Q: What is the target?

A: It is a 4'-phosphopantetheinyl transferase domain-containing protein from Porphyromonadaceae, possibly just one domain of it.

Q: Here is the target sequence: MILEHIEGLPLGVALCLSHFPPVPRSERRSVEQRAVELILSELLGESTPRRGYDPLGRPILLDYPDRSLSISHTEGHAAVLLTPSPDGTPGVDIETYRPQLYEVASRYLHPDEWERVLATSPLTELQLRSLLWSAKETAYKVFNPPGASLLSFTAMELRPAELILAYPQGGTQLRLGYQLRPDYLFTYGVHS

And here is the starting minibinder: GVNPRGDPDDPFMLLYLLAKELARSMSEADFREQMRAEAERLLPDPAEQAEMLEIADEVWAER

Predicted structure:
Amino acid sequence: MILEHIEGLPLGVALCLSHFPPVPRSERRSVEQRAVELILSELLGESTPRRGYDPLGRPILLDYPDRSLSISHTEGHAAVLLTPSPDGTPGVDIETYRPQLYEVASRYLHPDEWERVLATSPLTELQLRSLLWSAKETAYKVFNPPGASLLSFTAMELRPAELILAYPQGGTQLRLGYQLRPDYLFTYGVHS
Amino acid sequence: GVNPRGDPDDPFMLLYLLAKELARSMSEADFREQMRAEAERLLPDPAEQAEMLEIADEVWAER
Repeated sequence: MILEHIEGLPLGVALCLSHFPPVPRSERRSVEQRAVELILSELLGESTPRRGYDPLGRPILLDYPDRSLSISHTEGHAAVLLTPSPDGTPGVDIETYRPQLYEVASRYLHPDEWERVLATSPLTELQLRSLLWSAKETAYKVFNPPGASLLSFTAMELRPAELILAYPQGGTQLRLGYQLRPDYLFTYGVHS
Repeated sequence: GVNPRGDPDDPFMLLYLLAKELARSMSEADFREQMRAEAERLLPDPAEQAEMLEIADEVWAER
């Protein structure tokens, strides 16, 4: 496994990726969990940090109550975002590009949102759908909205490395970082 | 998240995306019943059905 520290985060905030070869489906889950453990050991300086879950199902570090984390993994990639806190709520999402996102678009995209973002974006449609899906998954992790729908969020502004999502029901918004790579993408954010 | 394949016609990927949405919008009992029904409809092999239900359990835990 190869570890990659992502630069440009605020002081005390760390984002680390792990990259690993494809494995048979029966091994995928265990490899992904080992990838997450390796990232946590790197970030915390100890082997096998103890994990639990809060009442909302979010992962927590049992021995680090002053830290908050978000975890995501996909085929060949894992991501961990770690923030000092309790003042910040982190979210991270890592995805491969999935053509199936065309078939489920009504579950995460408003029609007027899609028309507006498509008209103003240089990205391919698959890149843009994948980015908006991932960004809304990240926002879901941050806000845990009532009714639990990705339609709770609306893309307001897309920049080369940054996306603004509105969360009208919560009276706020989230500024997300993102990167589009050839075979995968990731989105991340922290909300205070 | 679990991502079983990148194939555009892969029913595992469709079921995974569906599980993500359903886990947010229904009770655990309704979610498990719905995912069992969808896996039986889309995956003819009982071993694949069982694998999809394990994926659904992970999606529920991480919702």

Where is the site?

A: It spans several target helices, along with neighboring loops and strands. The structures here are computed models of the two proteins together, and every binding outcome is a prediction drawn from them, not a measurement.

Q: Each round mutates the best binder so far, the template. What does L14F do in the binder's first helix?

A: The calculation disfavors it. Neither the starting design nor this variant settles into a reliable pose, so contacts cannot explain the difference. L14 stays.

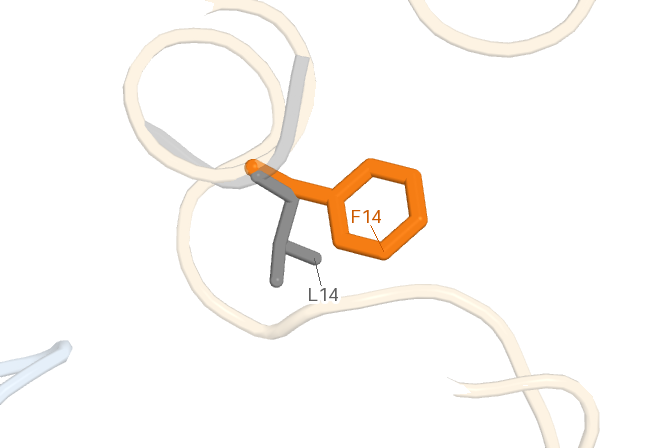
L14F, with the old binder overlaid on the new pose and no target residue near enough to draw; close-ups show old side chains gray, new ones orange and target residues blue. Dashes in these pictures mark polar contacts in a single prediction; the text follows the consensus of the predictions, so the two can differ.

Q: What about R5N, in the binder's opening loop?

A: It is favored and becomes the template. A credible pose now appears, with N5 touching and hydrogen bonding to target T96, while its backbone pairs with that of Y97. A short, neutral amide probably suits this close approach better than a long, charged arginine.

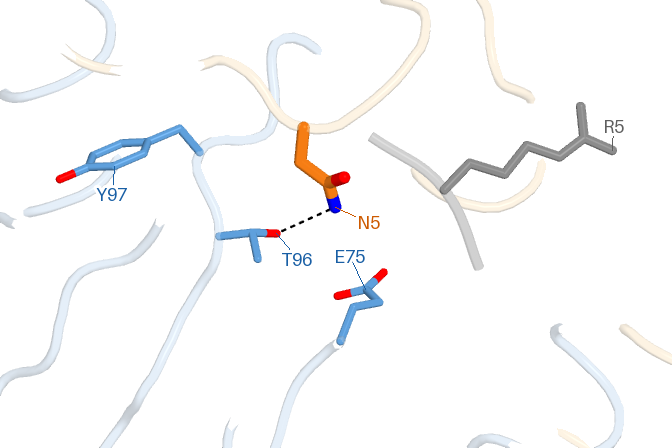
R5N near target E75, T96 and Y97, with the old binder overlaid on the new pose.

Q: And D10Q, further along that loop?

A: The calculation strongly disfavors it. D10 makes a backbone hydrogen bond to target Q100, whereas the variant has no dependable pose. Aspartate often caps the start of a helix, so it may be holding this junction in shape.

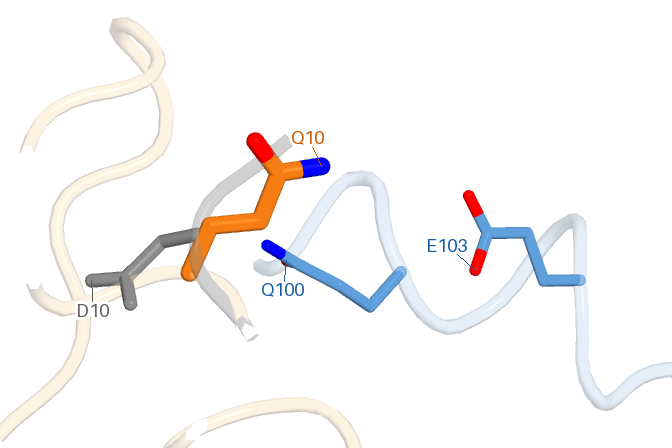
D10Q beside target Q100 and E103.

Q: How does E58R fare in the third helix?

A: It comes out about even, so the template is unchanged. A salt bridge with target R29 gives way to neighboring positive charges, though packing persists. Binder Y16 and R24 also lose contacts with target R98 and A148. That salt bridge appears dispensable.

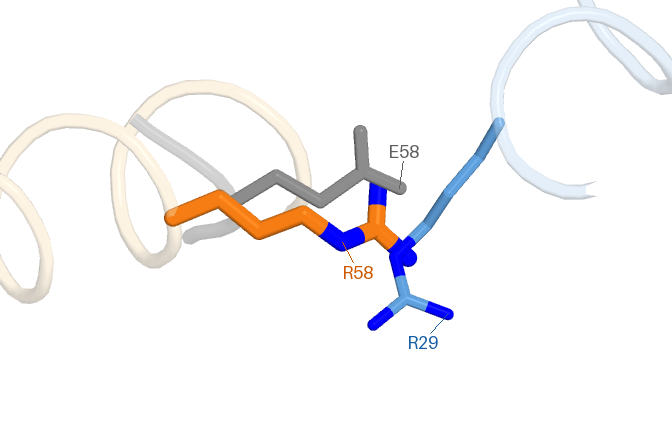
E58R beside target R29.

Q: What happens with P4N in the opening loop?

A: It is heavily disfavored. P4 rests against target P99 and L126, and with asparagine the pose becomes uncertain. Proline likely supplies both a nonpolar surface and a stiff backbone.

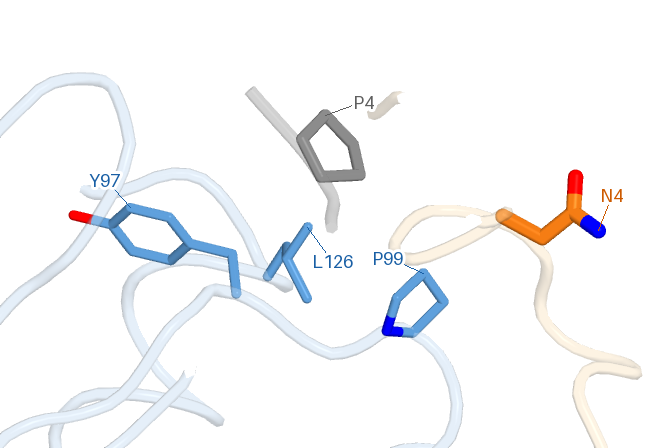
P4N near target Y97, P99 and L126, with the variant overlaid on the earlier pose.

Q: And M13L, in the first helix?

A: This is disfavored by a wide margin. M13 lies against target R98 and Q100, but the leucine variant finds no convincing pose. Leucine's branched shape may fit poorly here.

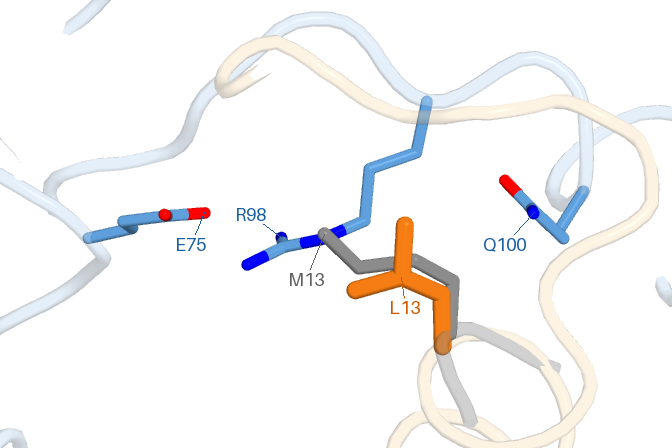
M13L near target E75, R98 and Q100.

Q: What does E62G do near the binder's end?

A: The calculation disfavors it. E62 hydrogen bonds to target Q33, while glycine keeps no lasting contact, and binder Y16 loses touch with target R98. Glycine may also loosen the third helix.

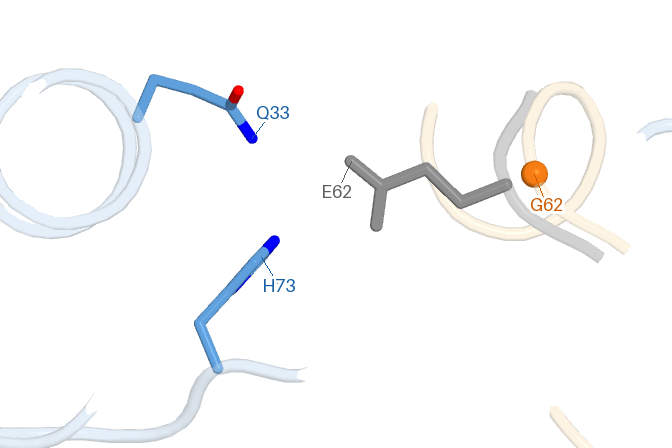
E62G near target Q33 and H73.

Q: How about L17S in the first helix?

A: It is strongly disfavored. L17 nestles among target R98, Q100, L101 and W133, and with serine no trustworthy pose remains. A small polar group probably cannot fill this largely nonpolar space.

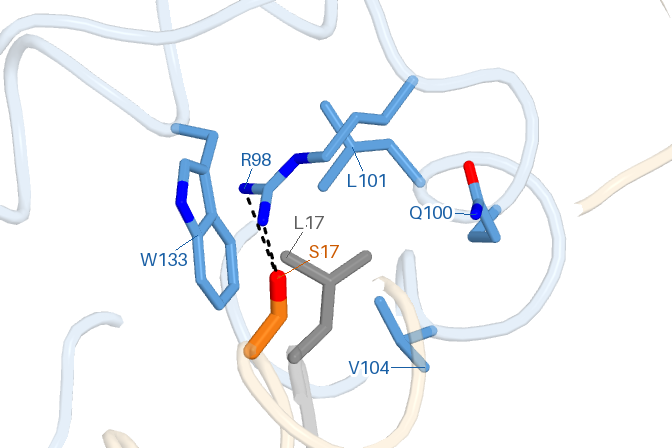
L17S among target R98, Q100, L101, V104 and W133.

Q: What does M13K give?

A: A variant the calculation disfavors. Lysine keeps methionine's contact with target Q100 but loses R98, perhaps through charge repulsion. Binder V2 also leaves target Y97 and Q127, and N3 loses its backbone bond to target P182.

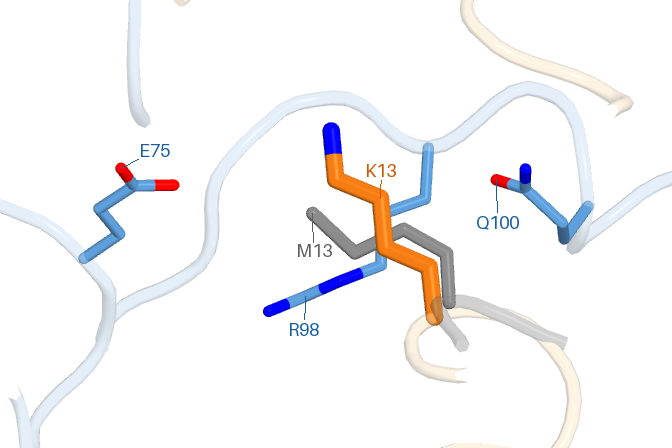
M13K near target E75, R98 and Q100.

Q: And L22F, later in that helix?

A: The calculation favors it, and it joins R5N in the template. Both side chains only graze target R107, and binder E21 now sits near the like-charged target E137, so the contacts do not account for the gain.

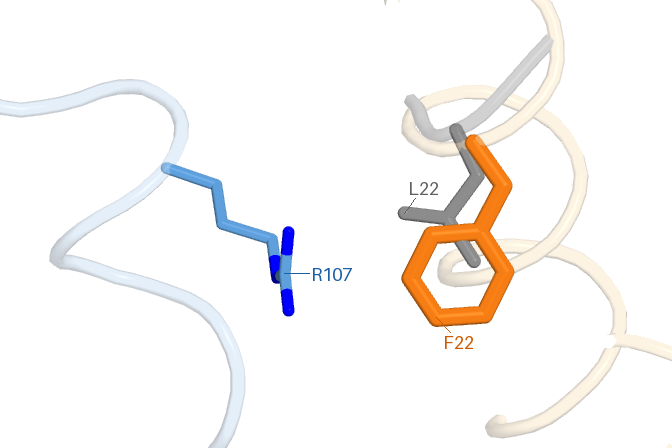
L22F beside target R107.

Q: What about I55V in the third helix?

A: It is neither favored nor disfavored, and I55 stays. The shorter valine loses steady contact with target R25, and binder L17 leaves target V104. New salt bridges, from binder K20 to target E95 and binder E48 to R25, may compensate.

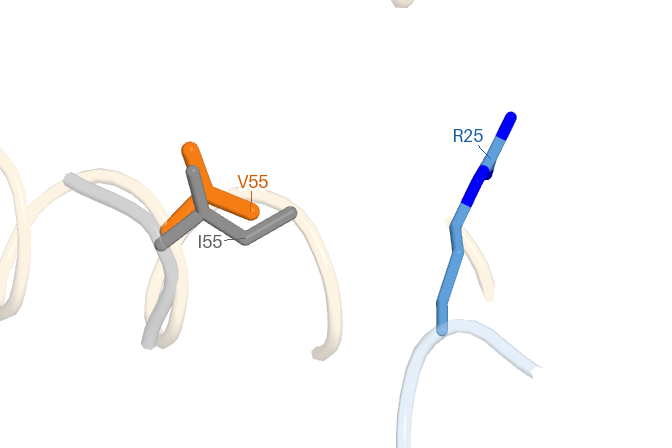
I55V beside target R25.

Q: How does E21L turn out in the first helix?

A: It is favored and carried forward. E21 touches target R107 but places its negative charge near E137. Leucine removes that repulsion and packs against V104, R107, W133 and L150, a mostly hydrophobic patch. This apparently outweighs the contacts that binder L17, R24 and E62 lose with target V104, L150 and Q33, respectively.

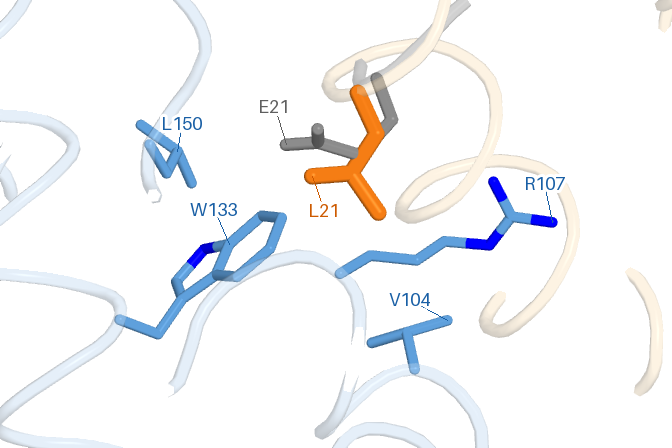
E21L among target V104, R107, W133 and L150.

Q: What does D7R do in the opening loop?

A: The calculation is indifferent, so D7 remains. Either residue makes a backbone hydrogen bond to target Q100, which may be why reversing the charge matters little. Binder V2 and N3 lose contacts without an evident net cost.

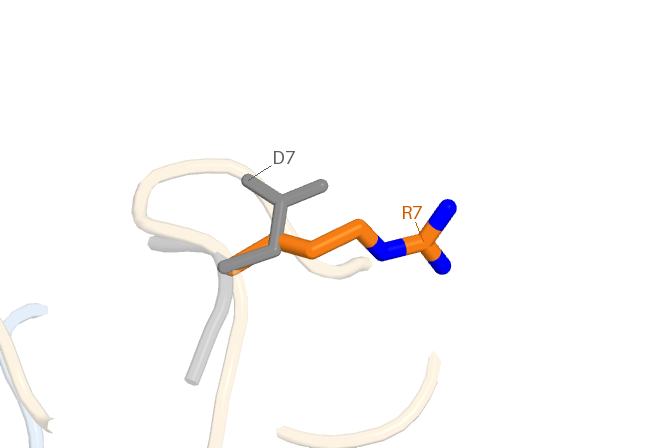
D7R, with no target residue near enough to draw.

Q: And E58N?

A: This mutation is favored and enters the template. Asparagine gives up the salt bridge with target R29 but still packs there. Binder Y16 regains target R98 and E62 gains a hydrogen bond to target H73, while F22 leaves R107. Since arginine at 58 changes little, the benefit may come from a shorter side chain letting its neighbors settle.

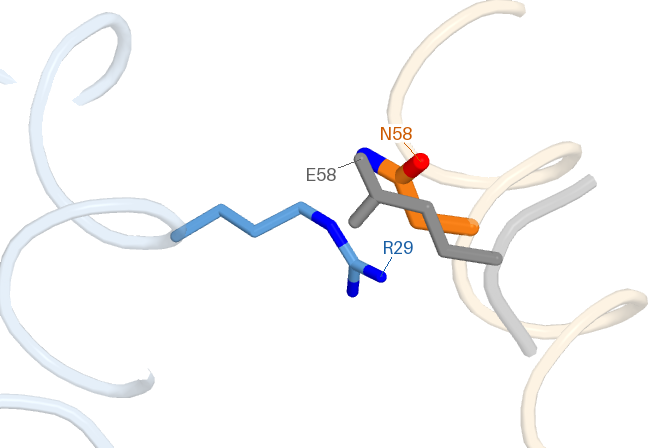
E58N beside target R29.

Q: What comes of M13S?

A: It is rated about level with the template, which keeps M13. Serine loses target R98 but touches Q100 and adds a hydrogen bond to it. Methionine's bulk thus seems optional on this template, and the trouble with leucine and lysine may lie in shape and charge.

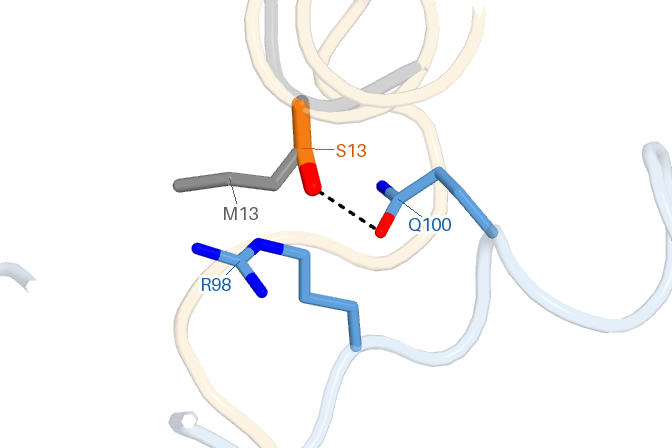
M13S near target R98 and Q100.

Q: How does E62R fare?

A: It is disfavored. On this template, E62 forms a salt bridge with target R29 and hydrogen bonds to Q33 and H73, and arginine keeps only the H73 bond. Binder Y16 and L17 also lose target R98, and N58 loses R29. Together with the glycine result, this suggests an acidic side chain suits the position.

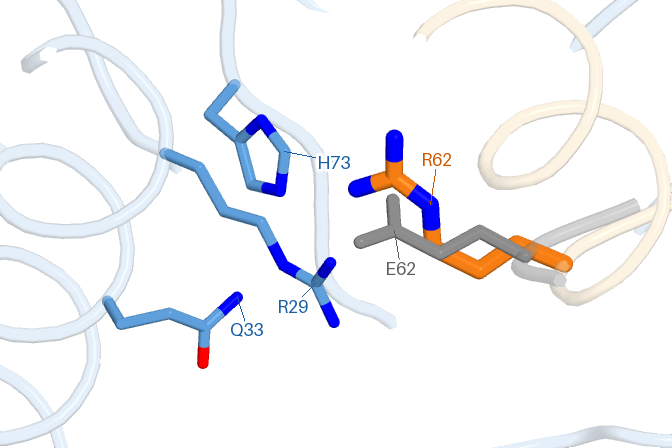
E62R near target R29, Q33 and H73.

Q: And P8V, in the opening loop?

A: The calculation disfavors it. Valine still touches target P99 but lacks proline's backbone hydrogen bond to Q100, and binder V2 and N3 lose contacts with target Y97, Q127 and P182. Proline probably helps hold the loop in position.

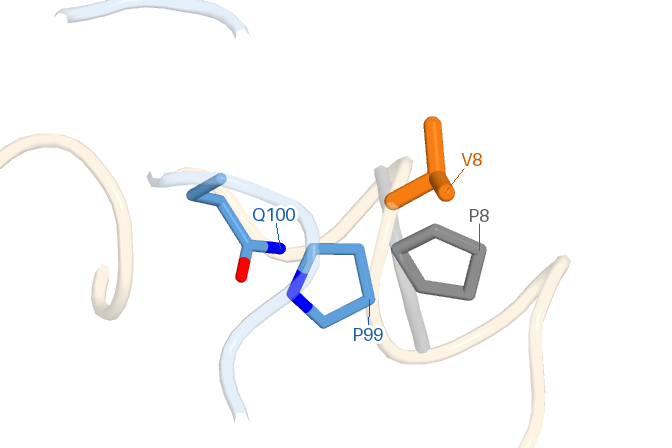
P8V beside target P99 and Q100.

Q: Which design is best overall?

A: The one carrying R5N, E21L, L22F and E58N. It is strongly favored over the starting design, and its interface is predicted with confidence. Its sequence is: GVNPNGDPDDPFMLLYLLAKLFARSMSEADFREQMRAEAERLLPDPAEQAEMLEIADNVWAER

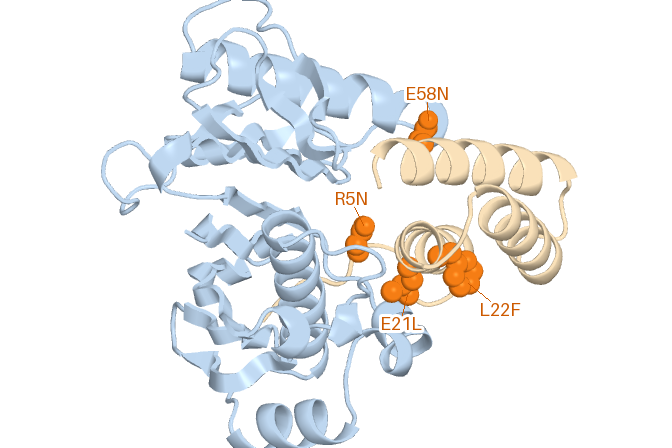
The final complex, with the target pale blue, the binder pale orange and side chains that differ from the start as orange spheres.

Q: What does this target want from a binder?

A: The predictions favor a well-shaped opening loop, with prolines at 4 and 8 against target P99, asparagine at 5 bonding to T96 and Y97, and aspartate at 10 beside Q100.

In the first helix, they favor leucines at 17 and 21 on the hydrophobic patch around target W133, methionine or serine at 13, and, for unclear reasons, phenylalanine at 22. Binder K20 and R24 form modeled salt bridges with target E137, though neither is tested by mutation.

In the third helix, they favor a short, neutral asparagine at 58 against target R29, and glutamate at 62 reaching R29, Q33 and H73. Positions 7 and 55 tolerate the changes tried.

The predictions argue against replacing those prolines or D10, a small polar residue at 17, an acid at 21 near target E137, leucine or lysine at 13, and glycine or arginine at 62.